User: This site poses a mixed chemical problem. A greasy patch sits between acidic stretches, with a lysine close by, so a binder has to bury oil and pair charge on one small surface. The target is an elongation factor EFG domain-containing protein from an Actinomycetes bacterium, and the binder is a 67-residue minibinder whose two helices face the site.
Target sequence: MAFKIAASMAFKKGVADASPIILEPIMELEISVPEEYMGDIIGDINSKRGKIISISAEKNNQLIKASVPQSETFNYAVDLKSMTQGRGIFRQKFSHYDELPHNLAEIIIEERKKQQDAE
Starting binder: SRKERIRKLLRKFMKIAIKIQRKLDRRLRRAKRRGDIKEVRRVEKELAALSKKIVKGVKKLQKALKQ

Predicted complex (target, then binder):
Amino acid sequence: MAFKIAASMAFKKGVADASPIILEPIMELEISVPEEYMGDIIGDINSKRGKIISISAEKNNQLIKASVPQSETFNYAVDLKSMTQGRGIFRQKFSHYDELPHNLAEIIIEERKKQQDAE
Amino acid sequence: SRKERIRKLLRKFMKIAIKIQRKLDRRLRRAKRRGDIKEVRRVEKELAALSKKIVKGVKKLQKALKQ
């Protein structure tokens, strides 16, 4: 998993506050599936810390646009085919970096402290 | 038909959910720009709750389609 760390300085009256911001790559997925699988796709995307951007009709299929952390897309081709009995197709492209949720950032920061301590 | 009415409900549910998600995303970005940590945590909790409601609502409507 490729994370990007950026330092952010926030100055308040009399206090300098420097804390690391962990960024993760976000992929844009465009998923085309028959309508009966739409619920399964929505549920799966949400379980992968993703967001549904839009849903639209496309001939006999539904086009679902979503943003998903890259770390959750590694096996998506296999997952999609399994969920849709081979009928789902998708394409993905890099979209942007996004700030990691605070709770997950804390976990990664703690893991790096443990690695540094263990040398 | 009954199935078509349920499909329309699912699409309407997702349309509303996406609108709420967009509003929460805007609040989150604004809170981060202001450095308002309490608001950031509050919005992150609301986004997590919305995600759970989406999964739950979609499961109920999909179950109804299969009956």
């Amino acid at each position: 998993m490729a994370f990007k760390i950026a330092a952010s300085m926030a100055f308040k009256k009399g206090v300098a506050d420097a804390s690391p911001i962990i960024l993760e790559p976000i992929m844009e997925l465009e998923i085309s599936v028959p309508e009966e699988y739409m619920g399964d796709i929505i549920g799966d995307i949400n379980s992968k810390r993703g967001k549904i951007i839009s849903i639209s009709a496309e001939k006999n299929n539904q086009l679902i646009k979503a943003s998903v952390p890259q770390s959750e897309t590694f096996n998506y081709a296999v997952d999609l085919k399994s969920m849709t009995q081979g009928r789902g197709i998708f394409r993905q492209k890099f979209s942007h970096y996004d700030e990691l949720p605070h709770n997950l950032a804390e976990i990664i920061i703690e893991e790096r402290k443990k690695q540094q301590d263990a040398e | 038909s009954r199935k078509e009415r349920i499909r329309k409900l699912l699409r309407k549910f997702m349309k509303i959910a996406i609108k709420i998600q967009r509003k929460l995303d805007r609040r989150l970005r604004r809170a981060k720009r202001r450095g308002d940590i309490k608001e950031v945590r509050r919005v992150e909790k609301e986004l997590a709750a919305l995600s759970k409601k989406i999964v739950k609502g979609v499961k109920k409507l999909q179950k109804a389609l299969k009956q």
What should I keep in mind as we go through the mutations?

Expert: On the target, E35 and E36 form one acidic edge, M38, I42, I52 and I55 the greasy middle, and D98 and E99 a second acidic spot, with K51 nearby. The starting binder is the first reference, and a mutation set replaces it only if its predicted binding is stronger. All of this, structures and effects alike, comes from computer models; no experiment has tested any of it.

User: Step 1 combines R11F, I18Y, S51T and Q62W. Would that leave predicted binding to the target unaffected?

Expert: In the reference, R11 on helix 1 forms a salt bridge with target E35, and I18 grazes I52, I53 and S54. On helix 2, S51 hydrogen-bonds to N46, while Q62 bonds to the backbone of E36 and rests on G39. No, binding is predicted to drop sharply. The model can't place this variant with confidence, so there are no new contacts to read. Losing the charge opposite E35 may contribute, but four mutations together can't be untangled.

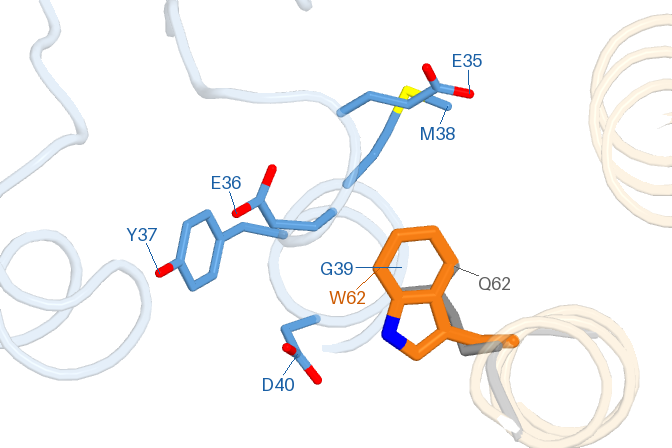
Binder mutation Q62W near target residues E35, E36, M38 and G39, with the old side chain in gray, the new one in orange and the target in blue. Here and below, any dashes link polar atoms that lie close in one sampled model; the discussion ignores those that don't recur across predictions.

User: Step 2 is R11Q alone. Is it predicted to strengthen binding?

Expert: The old arginine pairs with E35. No, the predicted binding is weaker. Q11 only brushes the target's own Q62, and the binder's Q62 loses its hydrogen bond to the E36 backbone. The likely reason is charge: glutamine is polar but neutral, so it can't form a salt bridge with E35.

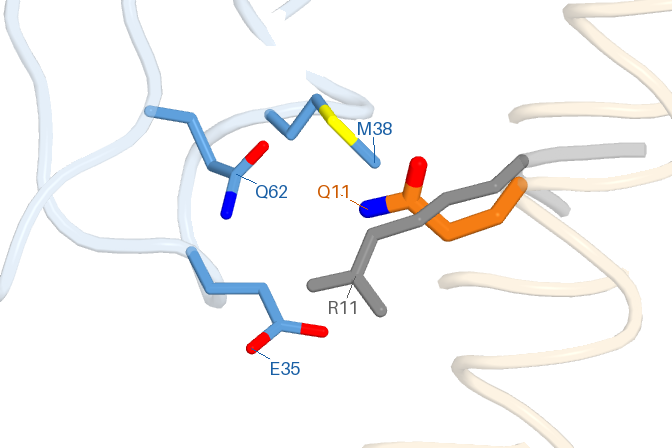
Binder mutation R11Q near target residues E35, M38 and Q62.

User: Step 3 pairs M14I with E44K. Is that variant a predicted improvement over the reference?

Expert: M14, on helix 1, sits in the greasy middle against I42, I52 and I55. E44, on helix 2, lightly touches P101 and H102. No, it's a predicted step backward. I14 keeps only I42, and K44 merely grazes E99. Elsewhere, R7 loses E35, K32 loses its salt bridge with E99, and V58 loses I42. Isoleucine's shorter side chain may fill the patch less well, though E44K could share the blame.

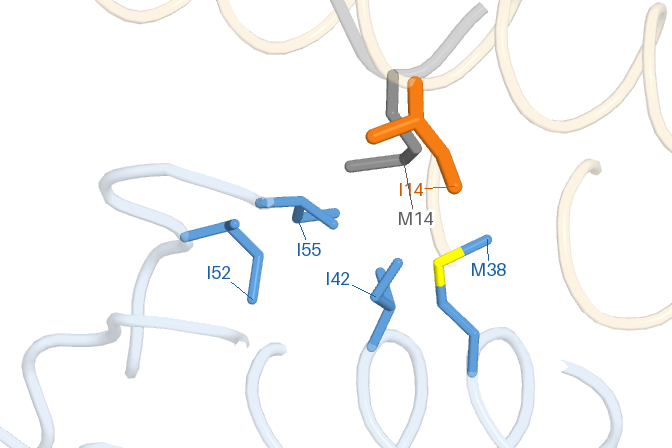
Binder mutation M14I near target residues M38, I42, I52 and I55.

User: Step 4 is K32Y with E44V. What happens to predicted binding?

Expert: K32, late in helix 1, lies against E99 and forms a salt bridge with it; E44 touches P101 and H102 lightly. Predicted binding goes down, and by a lot. The model finds no placement it trusts, so the new contacts are unknown. Tyrosine has no positive charge to offer E99, which may matter, but the pair doesn't show which mutation does the harm.

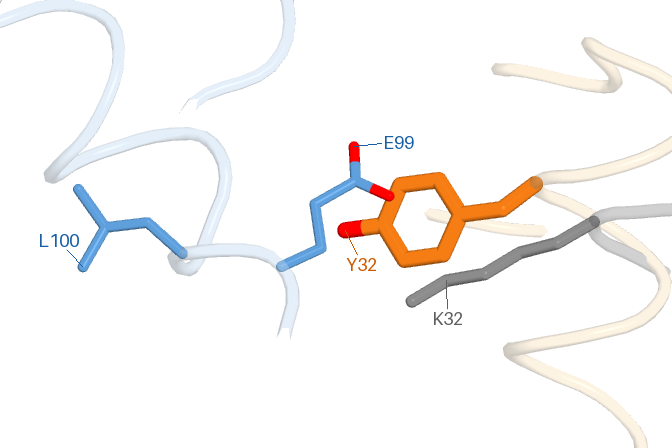
Binder mutation K32Y near target residues E99 and L100.

User: Step 5 is K32R. A colleague thinks its predicted binding is poorer than the reference's. Is that true?

Expert: The old lysine has that same salt bridge with E99. No, the arginine variant is predicted to bind more strongly. R32 bridges both D98 and E99 and also hydrogen-bonds to the E99 backbone. Around it, E44 settles against P101, R41 gains a salt bridge with E106, and R11 swaps its E35 salt bridge for a hydrogen bond to the target's Q62. Arginine keeps the positive charge on a larger group with more ways to hydrogen-bond, which probably suits two neighboring acids. K32R joins the reference.

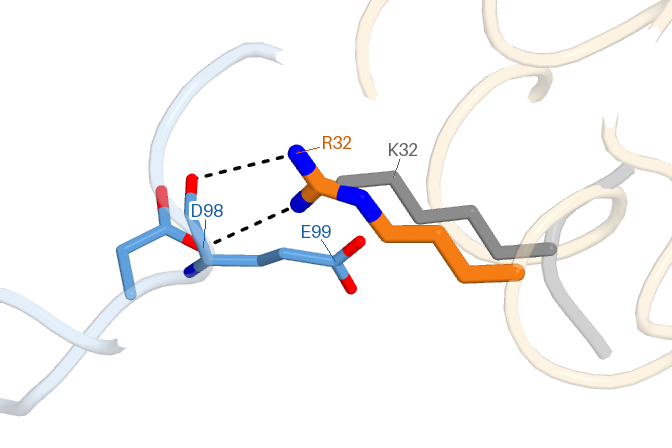
Binder mutation K32R near target residues D98 and E99.

User: Step 6 brings R7W, V40Y, I54L and V55I. Helps, hurts, or neutral?

Expert: R7, near the start of helix 1, holds E35 by charge and packing. The other three are on helix 2: V40 grazes H102, I54 grazes I42 and N46, and V55 lies against N46. Predicted: hurts, badly. Confidence in the binder's placement is lost again. Tryptophan can't replace R7's charge beside E35, a plausible factor, but nothing here separates the four.

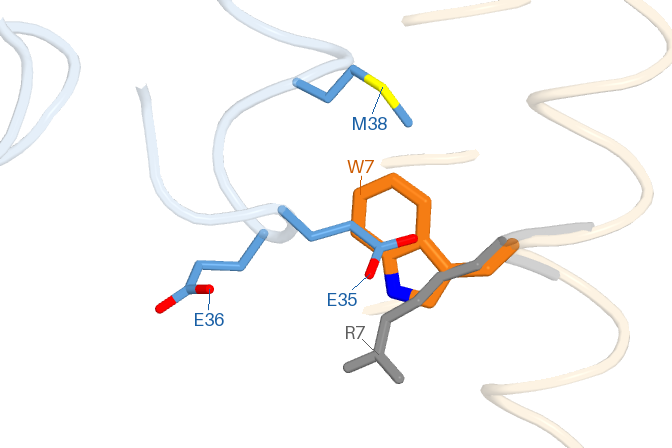
Binder mutation R7W, laid onto the earlier design's pose, near target residues E35, E36 and M38.

User: Step 7 is R11Y plus I54M. Would predicted binding be unaffected?

Expert: R11 now hydrogen-bonds to the target's Q62, and I54 only grazes I42 and N46. No, binding is predicted to drop. Yet Y11 keeps that hydrogen bond and adds packing against I55 and S56, while M54 lies against I42. The one clear loss is the salt bridge between K66 and D40. The contacts don't really explain this result.

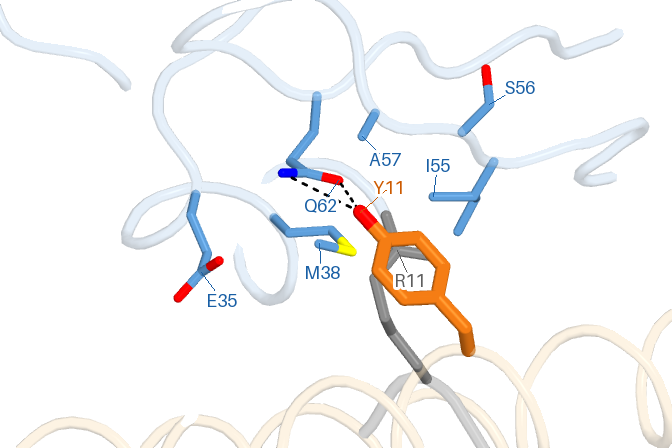
Binder mutation R11Y near target residues E35, M38, I55, S56 and Q62.

User: Step 8 changes helix 2 four times: S51L, I54Q, Q62V and K66Y. Is binding predicted to go up?

Expert: S51 hydrogen-bonds to N46, I54 grazes I42 and N46, Q62 bonds to the backbone of E36 and G39, and K66 pairs with D40. No, the variant is predicted to bind far worse. L51 rests on N46, Q54 on I42, and both V62 and Y66 on E36. V55, V58 and K59 gain packing too, against I42, M38 and G39. Against that, R11 loses the target's Q62, M14 loses I52, and R32 loses its bond to the E99 backbone. Packing may not repay the lost polar contacts, but no single mutation can be blamed.

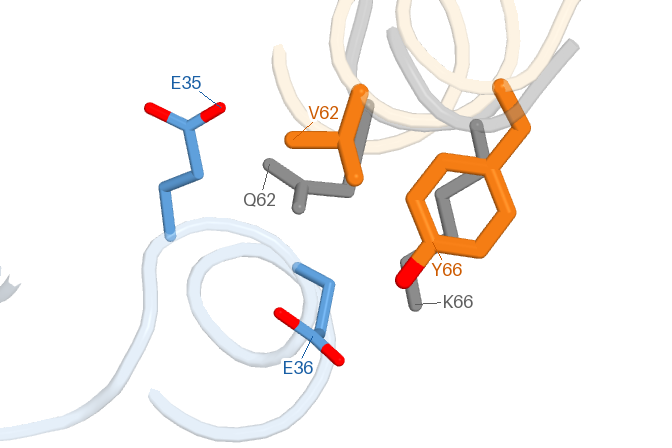
Binder mutations Q62V and K66Y near target residues E35 and E36, with the old binder laid onto the new pose.

User: Step 9 is M14L with S51N. Is it a predicted improvement over the reference?

Expert: M14 fills the patch formed by I42, I52 and I55, and S51 bonds to N46. No, it's a large predicted step backward. L14 keeps I42 and I55 but loses I52, while N51 leans on N46 without the hydrogen bond. R11's bond to the target's Q62 and K66's salt bridge with D40 also go. Leucine is greasy but shorter than methionine, so poorer filling is a fair guess, with S51N a possible partner in the loss.

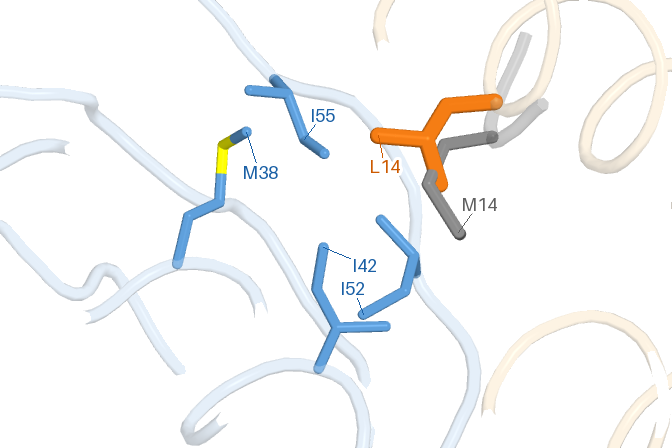
Binder mutation M14L near target residues M38, I42, I52 and I55.

User: Step 10 is L10F, R32Q, S51F and K66V. What happens to predicted binding?

Expert: L10 lies against M38, R32 grips D98 and E99, S51 bonds to N46, and K66 pairs with D40. Predicted binding goes down. The whole binder shifts on the target. F10 still meets M38 and F51 covers N46, G50 and I52, but Q32 only rests on E99 and V66 has no lasting contact. Neutral glutamine can't form R32's salt bridges, a likely part of the cost, though the four changes come together.

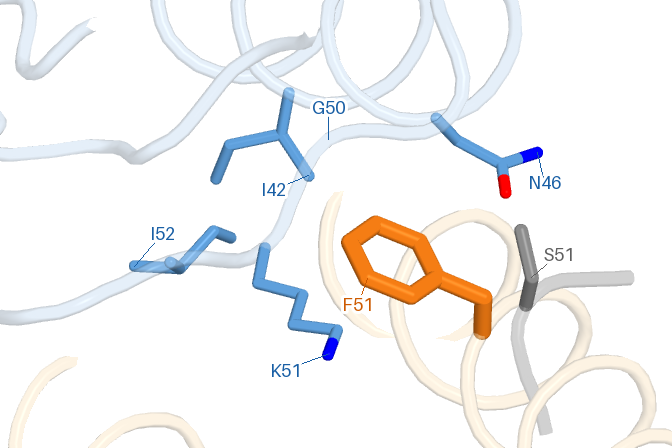
Binder mutation S51F near target residues I42, N46, G50 and I52.

User: Step 11 pairs I37R with S51G. My colleague expects weaker binding than the reference. Right?

Expert: I37, at the start of helix 2, has no lasting contact, and S51 bonds to N46. No, this variant is predicted to bind more strongly. R37 forms a salt bridge with E99, and G51 just grazes N46. V55 now reaches I42 and G43, and K59 reaches G39, although R11 loses the target's Q62 and R41 loses E106. A second positive charge near E99 probably helps; what the glycine adds isn't isolated. Both mutations join the reference.

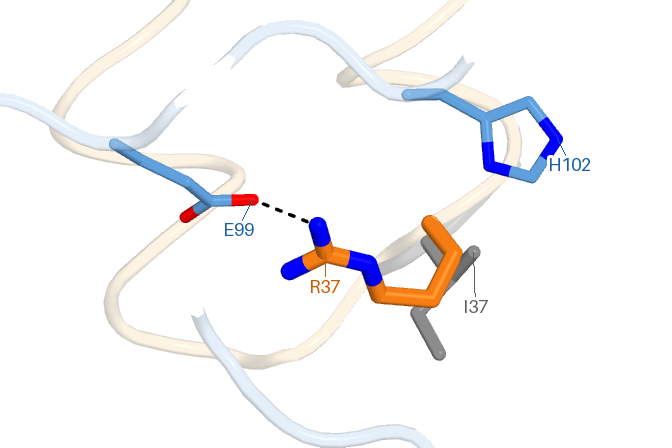
Binder mutation I37R near target residues E99 and H102.

User: Step 12 is R32A, G51A, L65G and K66E. Helps, hurts, or neutral?

Expert: R32 holds D98 and E99, while G51, L65 and K66 merely graze N46, E35 and E36 respectively. Predicted: hurts. A32 only brushes E99, A51 still grazes N46, and G65 and E66 have no steady contact. E44 also ends up near E99, like charge beside like. Alanine has no charge for the two acids, which likely accounts for some of the loss.

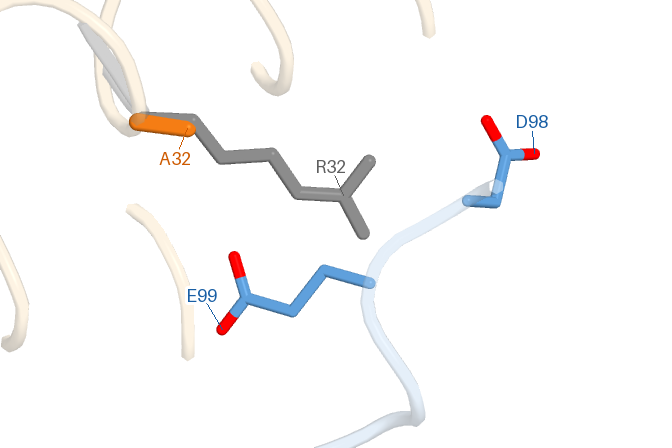
Binder mutation R32A near target residues D98 and E99.

User: Step 13 is M14K, R22G, R32E and R37Q. Would predicted binding be unaffected?

Expert: M14 packs against I52 and I55, R22 grazes I53, R32 grips D98 and E99, and R37 pairs with E99. No, binding is predicted to drop sharply, with no trustworthy placement. R32E sets a negative charge where two acids wait, and M14K puts a charge in the greasy patch. Either could hurt, but the set doesn't say how much.

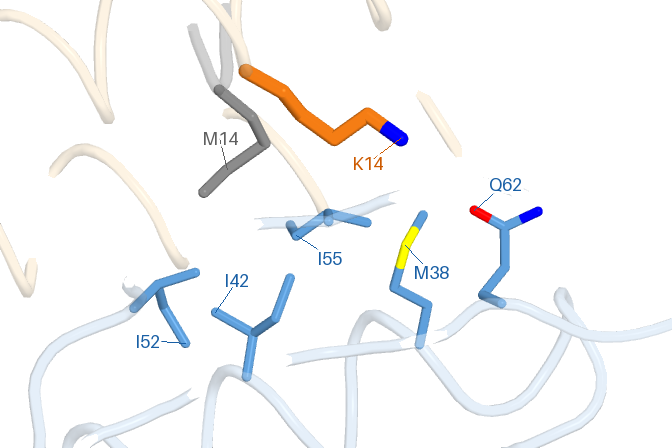
Binder mutation M14K near target residues M38, I42, I52 and I55.

User: Step 14 is Q21Y, R41T, Q62Y and L65R. Is that predicted to strengthen binding?

Expert: Q21, on helix 1, lies along K51 and bonds to the I52 backbone. On helix 2, R41 leans on H102, Q62 bonds to the backbone of E35 and G39 and touches M38, and L65 grazes E35. No, it is predicted to bind much worse. The model again has no confident placement, so the cause stays open.

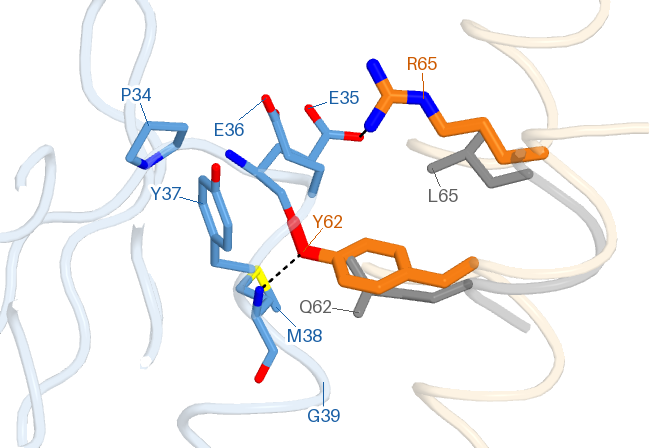
Binder mutations Q62Y and L65R near target residues E35, E36, M38 and G39.

User: Step 15 is L10F alone. Is it a predicted improvement over the reference?

Expert: L10 packs against M38. No, it's predicted to be on par. F10 keeps M38 and adds I55, while K59 loses G39 and the binder's Q62 loses M38 and trades the E35 backbone for that of E36. Both side chains are greasy, so a near-even trade makes sense. The reference keeps L10.

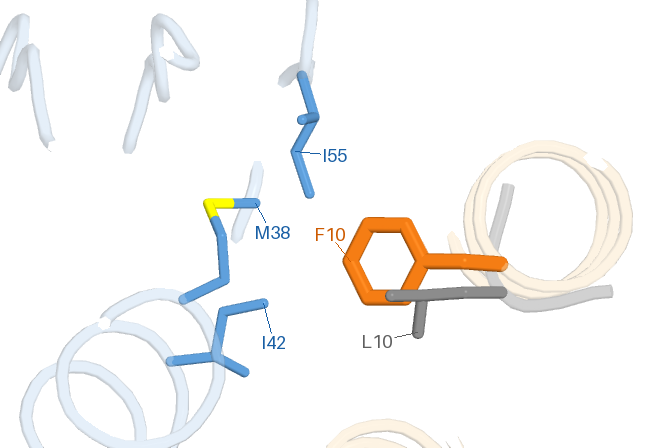
Binder mutation L10F near target residues M38, I42 and I55.

User: Step 16 is R41I, E46L, Q62V and K66M. What happens to predicted binding?

Expert: R41 leans on H102, E46 touches nothing steadily, Q62 bonds to the backbone of E35 and G39 and rests on M38, and K66 grazes E36. Predicted binding goes up. I41 keeps H102, L46 still has no steady contact, V62 lies against E36, and M66 covers E35 and E36. V58 gains M38, while R37 loses its salt bridge with E99 and R7 its packing on E35. More greasy contact along helix 2 may outweigh those losses, but the credit belongs to the set. All four join the reference.

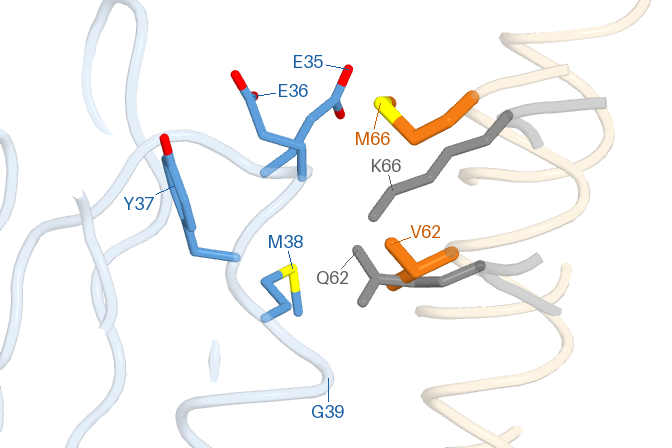
Binder mutations Q62V and K66M near target residues E35, E36, M38 and G39.

User: Where does that leave the design, and what does this target want from a binder?

Expert: The last reference is the overall best, predicted to bind far more strongly than the start. It carries K32R, I37R, R41I, E46L, S51G, Q62V and K66M.
Final binder: SRKERIRKLLRKFMKIAIKIQRKLDRRLRRARRRGDRKEVIRVEKLLAALGKKIVKGVKKLVKALMQ

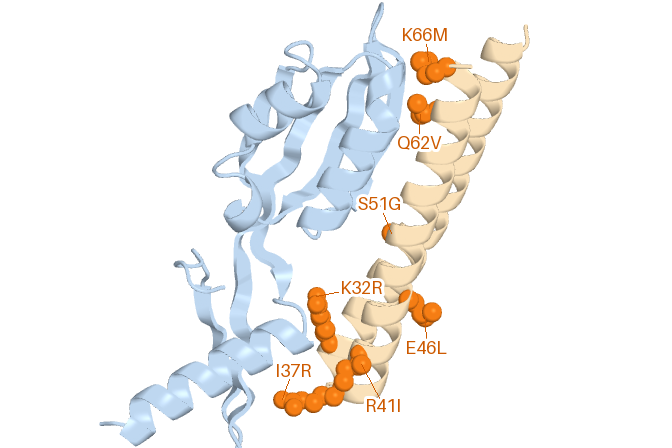
The whole final complex, with the target in pale blue, the binder in pale orange and the side chains that differ from the start as orange spheres.

The predictions favor a positive charge at position 32, facing D98 and E99, and arginine over lysine there, the clearest gain because it was tested alone. Tyrosine, glutamine, alanine and glutamate at 32 all sit in losing sets. At 14 they favor methionine against I52 and I55; isoleucine, leucine and lysine each lose, though always with company. Position 10 needs a greasy side chain for M38, and leucine and phenylalanine are predicted to do about equally well. R7 pairs with E35 and looks worth keeping, as does R11: R11Q alone is predicted to weaken binding, even though R11 has no clear contact in the final model. Q21 and D25 both serve K51.

On helix 2, V55 and V58 cover the greasy middle, and I41 packs against H102. V62 and M66 sit together beside E36, with M66 also reaching E35, but valine at 62 also appears in a losing set with Y66, so its value may depend on its neighbors. Glycine at 51 is favored only in company with I37R, so its own share is unknown. Above all, the predictions advise against giving up positive charge near D98 and E99, and, less certainly, against putting charge into the greasy patch.